Mutating a nanobody against PIAS1

The starting design is a 118-residue nanobody modelled against the fly E3 SUMO-protein ligase PIAS1, or possibly one domain of it.

Target: MTNQGGVTFGFISDQHPIINDMVNSIKKMVAAHSVQKCFLVNNTFAARPDVPNIMVSLNCPVNERKIKVPCRGLACTHFLCFDAAAYLVKSLCENRWTCPLCHKWTPFHELCIDGYFLHVLQSGLLEQLDFEIKVHRNGAWSVPGREYQSISYISA

Starting nanobody: EVQLVESGGGLVQPGGSLRLSCAASDYTGPLLAAGWYRQAPGKGREFVAAIARNGDAFYADSVKGRFTISRDNSKNTVYLQMNSLRAEDTAVYYCAAILSINSDPDYWGQGTQVTVSS

Co-folded model of the target and the binder:
Amino acid sequence: MTNQGGVTFGFISDQHPIINDMVNSIKKMVAAHSVQKCFLVNNTFAARPDVPNIMVSLNCPVNERKIKVPCRGLACTHFLCFDAAAYLVKSLCENRWTCPLCHKWTPFHELCIDGYFLHVLQSGLLEQLDFEIKVHRNGAWSVPGREYQSISYISA
Amino acid sequence: EVQLVESGGGLVQPGGSLRLSCAASDYTGPLLAAGWYRQAPGKGREFVAAIARNGDAFYADSVKGRFTISRDNSKNTVYLQMNSLRAEDTAVYYCAAILSINSDPDYWGQGTQVTVSS
């Protein structure tokens, strides 16, 4: 049976049972669908009518690996996400609970799952080496170089 | 070698209370996180509660409102206050922790028996 490999940050594994259970607790708090994120992106596109899409990384800024559980703080306004387990390990090790992207205070109880990234990661349209997506004006997404085969729209 | 030591288990009537303690031996650093798990006969180990070093706590749904996890940083000890105990709470209770001085992914104590019976 495949061993699901862990990632160590400092001296803490992201496979530790306590880390897994913290992640499971966060999964109970799925943020409202990211329709508002898509609207914010579309408003940006309206100000820049010559920009057809933006490139969005699927890699976690904490451990530089593809996000498994896409997580953000409730107060975060950026599109990008981080991996829940990687953030928990880093935050516990450093005793510092700040978003790695926007540096806002982001304690455990203000973490939530990003529904947009979750849909992307669970779509079945990503291959192992797909580390980026294009996000289009209407909130649809696709894989660079395979747009026709991968274009997907997240409604509601 | 660091060992987690649980104490406070015992026999109690339904509706009663117990307080479990967990301390790390031969370790002076902080517990980065600590938690309690339980295992009833013939069942898998089940998450009960955990607490991070900043005091944030989280609980399994089955124990919310009845159990309280806490920590005393001066004694580097974690507690589980169990109130309104039920027969279904009968299990061996294990402490687990994340320590700052090694990368071992699993620190478990030997367990302490809690029995809720009339």

Its CDR1 rests on target Ile12, Leu92 and Cys93, its CDR2 reaches target Phe108 and His109, and its CDR3 covers target His16 to Ile19. In the framework, Tyr37 hydrogen-bonds to target Asp21, and Asp61 forms a salt bridge with target Lys28.

All structures and binding changes come from a computational model, not from measurement. Numbering is sequential along each chain. Mutations are always in the nanobody, and the parent sequence is the best design so far.

1. Alanine 33 (CDR1) touches target Leu92, and isoleucine 98 (CDR3) touches target Ile12, His16, Ile18 and Ile19. How should a mutant with alanine 33 to valine and isoleucine 98 to leucine rank against the start? Result: Above it in predicted binding, so it becomes the parent sequence. Val33 adds target Ile18, while Leu98 keeps His16 and Ile19. Valine may fill this hydrophobic patch better, though neither mutation is tested alone.

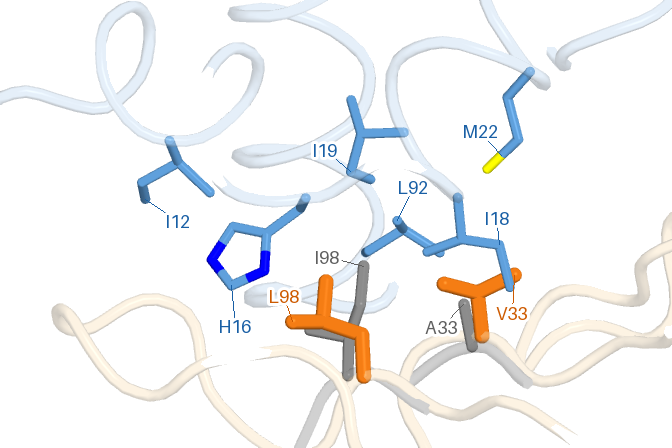
Alanine 33 to valine and isoleucine 98 to leucine near target Ile18, Ile19 and Leu92, with old side chains gray, new ones orange and target residues blue. Here and below, any dashes link polar atoms that lie close in one sampled model; the description keeps to bonds found in a majority of the models.

2. Alanine 34 has no steady contact, while aspartate 106 hydrogen-bonds to target His16 and the Ile18 backbone. With alanine 34 to isoleucine and aspartate 106 to threonine, should we expect improvement? Result: No, expect a steep decline. No reliable complex emerges. Crowding within the nanobody or lost hydrogen bonds could be responsible.

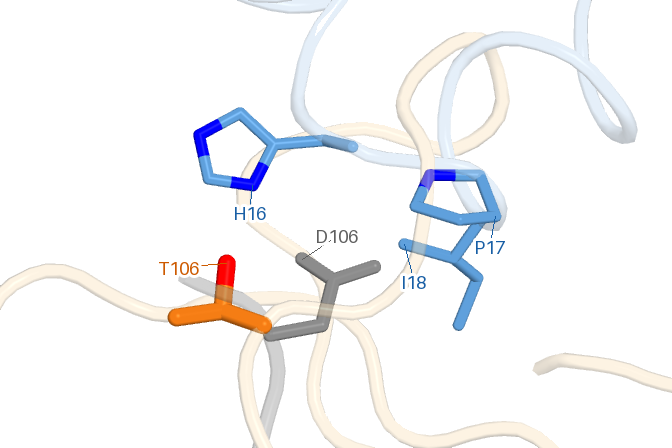
Aspartate 106 to threonine, overlaid on the parent pose near target His16, Pro17 and Ile18.

3. The backbone of alanine 57 hydrogen-bonds to target His109, and leucine 98 lies against target His16 and Ile19. Do alanine 57 to methionine and leucine 98 to tryptophan make a better or worse binder? Result: A far worse one, by prediction, with no dependable pose. Either larger side chain may lack room.

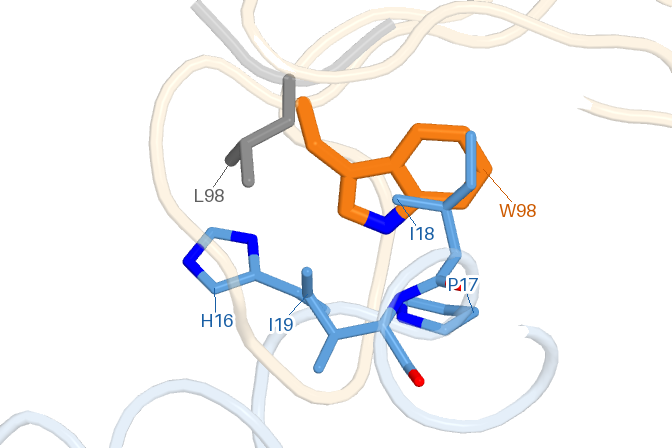
Leucine 98 to tryptophan, overlaid on the parent pose near target His16 and Ile19.

4. Aspartate 56 (CDR2) contacts target His109, and proline 105 grazes target His16. Is binding gained or reduced with aspartate 56 to tyrosine and proline 105 to glutamine? Result: Greatly reduced, the model predicts. Tyr56 reaches target Trp97, Pro107 and Phe108, but nanobody Arg53 and Asn54 lose their packing on target Asn95 and Trp97. Gln105 stays peripheral. The ring may displace its CDR2 neighbours.

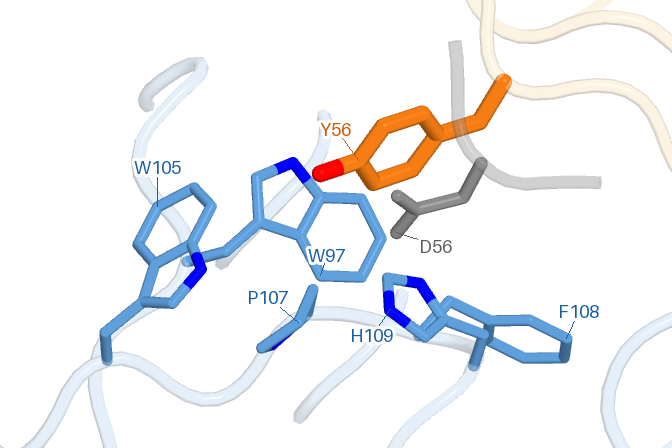
Aspartate 56 to tyrosine beside target Trp97, Pro107 and Phe108.

5. Alanine 50 has no steady partner, and aspartate 56 still meets target His109. Which way does binding move with alanine 50 to leucine and aspartate 56 to tyrosine? Result: Downward, as computed. Leu50 touches target Ile18 and Tyr56 touches Phe108 and His109, but hydrogen bonds from nanobody Tyr37 to target Pro17 and nanobody Ala57 to target His109 disappear. The extra packing apparently does not compensate.

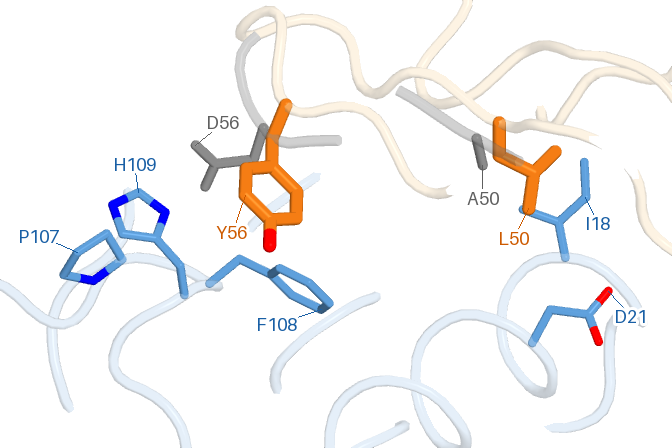
Alanine 50 to leucine and aspartate 56 to tyrosine near target Ile18, Phe108 and His109.

6. Phenylalanine 58 sits against target Met22 and Phe108, and alanine 96 brushes target Ile18. Do phenylalanine 58 to leucine and alanine 96 to tyrosine strengthen the hold? Result: No, predicted binding is much weaker, and the placement is uncertain. Leucine may cover less of the patch, or tyrosine may not fit.

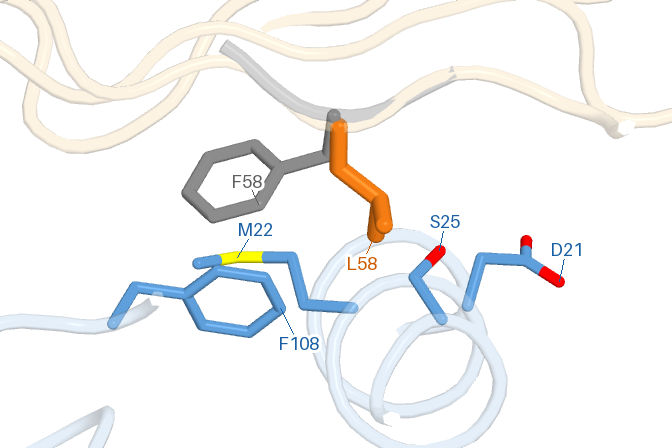
Phenylalanine 58 to leucine, overlaid on the parent pose near target Met22 and Phe108.

7. Arginine 53 hydrogen-bonds to the backbone of target Leu92 and Cys93, and alanine 57 to target His109. Where does a mutant with arginine 53 to tryptophan and alanine 57 to histidine rank? Result: Far below the parent sequence in predicted binding, with no credible pose. Tryptophan probably cannot reproduce arginine's bonds, though histidine may share the blame.

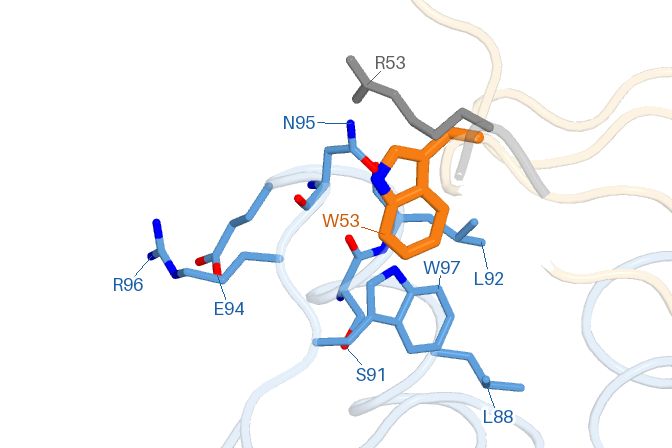
Arginine 53 to tryptophan, overlaid on the parent pose near target Leu92 and Asn95.

8. Aspartate 56 touches target His109, and aspartate 104 skims target His16. Should aspartate 56 to glutamate and aspartate 104 to valine improve the binder? Result: Yes, improvement is expected, and both carry forward. Glu56 lies along target Pro107, Phe108 and His109 and hydrogen-bonds to the backbone of the latter two, plausibly thanks to its longer reach. Val104 remains marginal, and nanobody Tyr37 loses its bond to target Pro17.

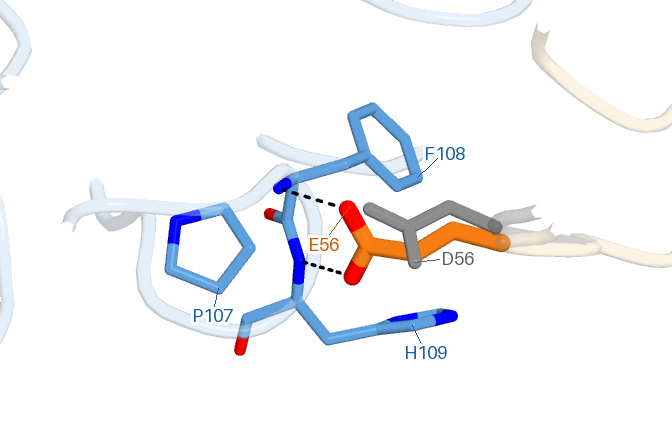
Aspartate 56 to glutamate beside target Pro107, Phe108 and His109.

9. Asparagine 54 rests on target Trp97. Isoleucine 101 contacts target Val89 and Cys93, and its backbone bonds to target His16. Is the binder better or worse with asparagine 54 to tryptophan and isoleucine 101 to tryptophan? Result: Much worse, the model suggests, finding no convincing complex. Either ring could be too bulky.

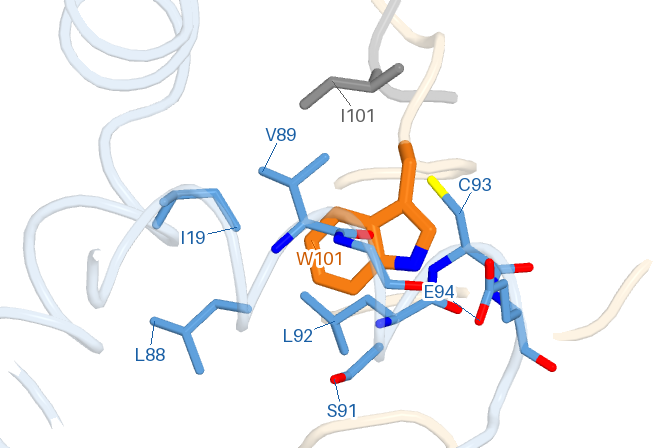
Isoleucine 101 to tryptophan, overlaid on the parent pose near target Val89 and Cys93.

10. Arginine 53 still bonds to the target's Leu92 and Cys93 backbone, and proline 105 grazes target Gln15. Is binding gained or reduced with arginine 53 to leucine and proline 105 to arginine? Result: Sharply reduced in the prediction, with no reliable pose. Leucine's side chain cannot donate hydrogen bonds, though losing proline's rigidity could also matter.

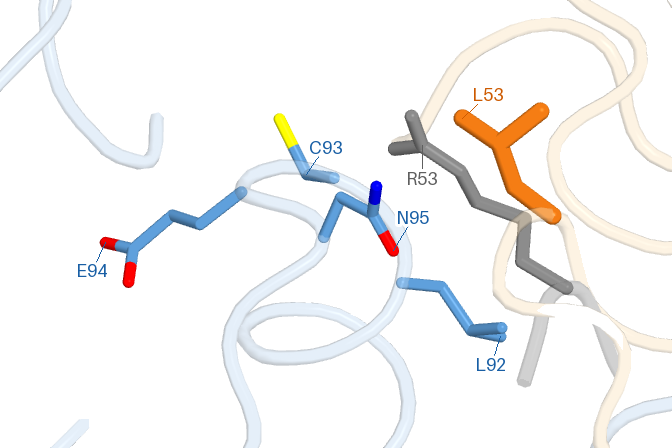
Arginine 53 to leucine near target Leu92, Cys93 and Asn95.

11. Leucine 32 touches target Leu92 and Cys93, and valine 33 touches target Ile18 and Leu92. Which way do leucine 32 to glutamate and valine 33 to tryptophan move binding? Result: Far downward, as modelled, leaving the pose uncertain. A charge and a large ring probably suit this close hydrophobic contact poorly.

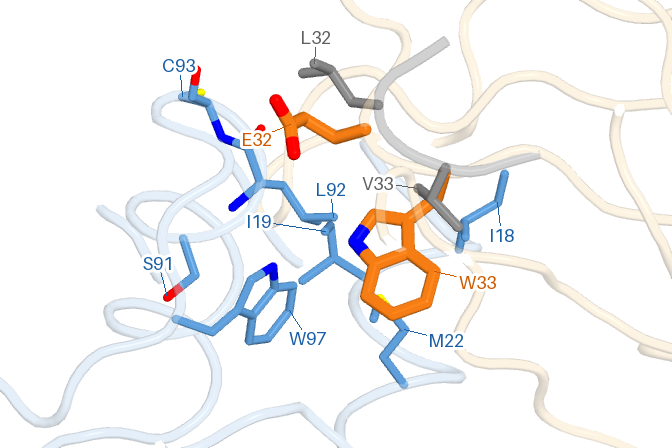
Leucine 32 to glutamate and valine 33 to tryptophan, overlaid on the parent pose near target Ile18 and Leu92.

12. Alanine 96 brushes target Ile18, while isoleucine 101 meets target His16, Val89 and Cys93. Do alanine 96 to glycine and isoleucine 101 to glutamate strengthen binding? Result: No, predicted binding stays about the same, and the parent sequence stands. Gly96 stays marginal, Glu101 only skims target Ile12, and nanobody Leu98 gains contact with that residue. Isoleucine's contacts seem dispensable.

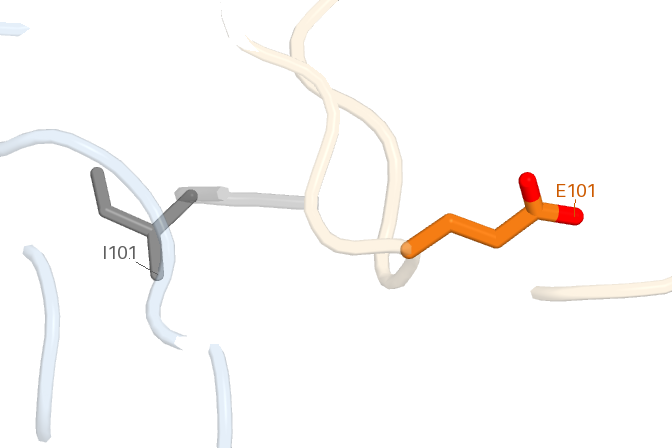
Isoleucine 101 to glutamate, with the parent overlaid on the mutant's pose.

13. Glutamate 56 bonds to the target's Phe108 and His109 backbone, and aspartate 106 to target His16. How does a mutant with glutamate 56 to lysine and aspartate 106 to threonine rank? Result: Far below the parent sequence in computed binding, without a trustworthy pose. Lysine cannot accept the backbone's hydrogen bonds, but Thr106 also appeared in mutant 2, so the cause is unclear.

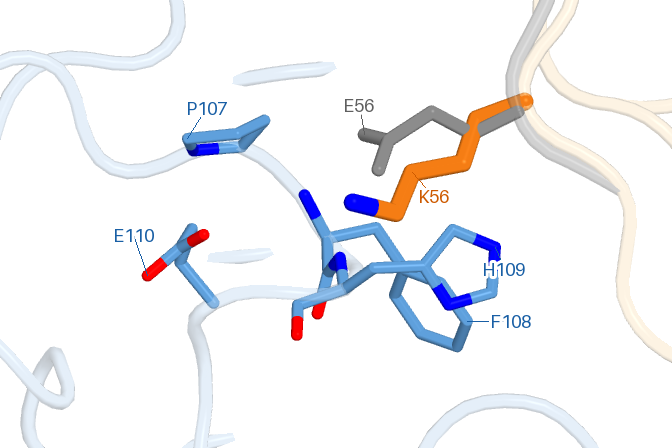
Glutamate 56 to lysine, overlaid on the parent pose near target Phe108, His109 and Glu110.

14. Alanine 57 bonds to target His109, and aspartate 106 to target His16. Should alanine 57 to threonine and aspartate 106 to serine bring improvement? Result: No, expect no meaningful change, and neither is kept. Thr57 preserves the backbone bond, while Ser106 loses contact. Nanobody Tyr37 and Trp108 regain target Pro17, and nanobody Ala96 settles against target Ile18, perhaps compensating. Asp106 thus appears replaceable.

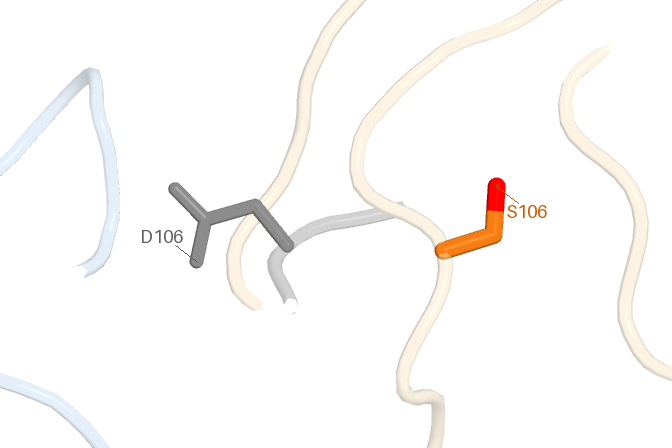
Aspartate 106 to serine, with the parent overlaid on the mutant's pose.

15. Tyrosine 59 has no steady contact, and serine 103 grazes target His16. Do tyrosine 59 to arginine and serine 103 to alanine give a better or worse binder? Result: A much worse one is predicted, and the pose shifts. Neither new residue holds the target, so the contacts do not explain the drop.

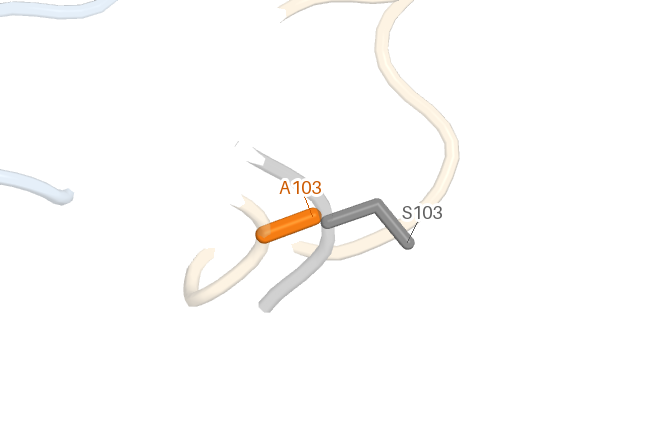
Serine 103 to alanine, with no target residue close enough to show.

16. Alanine 52 brushes target Met22 and Leu92, and isoleucine 101 meets target His16, Val89 and Cys93. Is binding gained or reduced with alanine 52 to isoleucine and isoleucine 101 to aspartate? Result: Gained, by prediction, and both are kept. Ile52 nestles against target Met22 and Phe108, while Asp101 only skims target Phe11. Nanobody Leu32 and Leu98 gain target Ile12, although contacts with target Cys93 and Trp97 are lost. Filling the hydrophobic space beside position 52 is a plausible cause, but is not isolated.

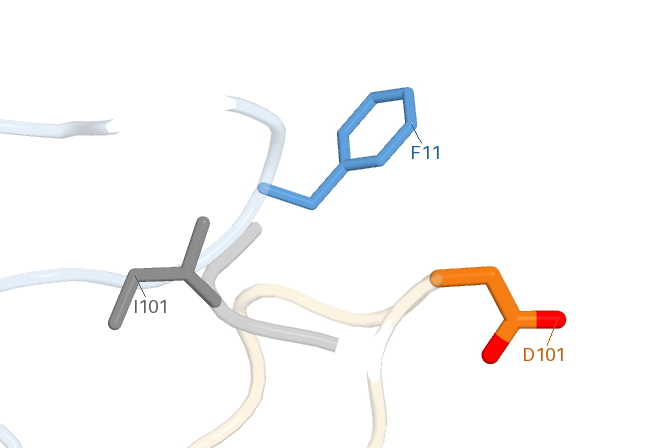
Isoleucine 101 to aspartate near target Phe11, with the parent overlaid on the mutant's pose.

Mutant 16 is the best design overall, carrying Val33, Ile52, Glu56, Leu98, Asp101 and Val104. Its modelled interface is confident, and its predicted binding is far better than the start's.

Final sequence: EVQLVESGGGLVQPGGSLRLSCAASDYTGPLLVAGWYRQAPGKGREFVAAIIRNGEAFYADSVKGRFTISRDNSKNTVYLQMNSLRAEDTAVYYCAALLSDNSVPDYWGQGTQVTVSS

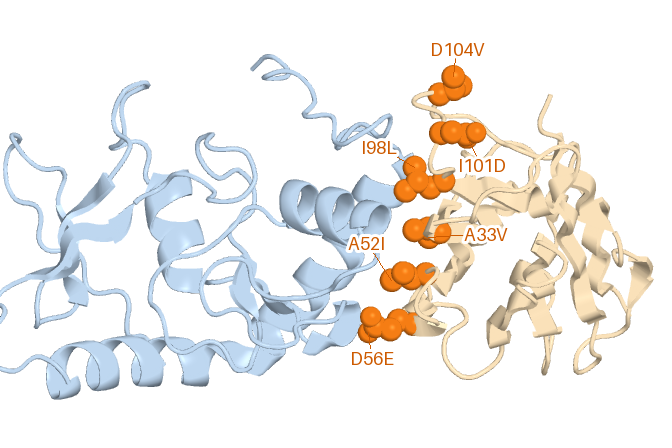
The final complex, with the target pale blue, the nanobody pale orange and mutated side chains as orange spheres.

The predictions favor moderately sized hydrophobic side chains at nanobody positions 32, 33, 52 and 98, covering target Ile12, Ile18, Ile19, Met22 and Leu92, with nanobody Phe58 against target Met22 and Phe108. Around that core, they favor an arginine at 53 and a glutamate at 56 that can hydrogen-bond to target backbone, plus a small residue at 57. Framework Tyr37 and Phe47 continue to meet target Asp21, and Asp61 pairs with target Lys28. Position 101 tolerates an acidic residue.

The predictions disfavor new aromatic bulk at the interface, charge at 32, lysine at 56, threonine at 106 and loss of Arg53. Because every mutant pairs two mutations, these preferences remain inferences.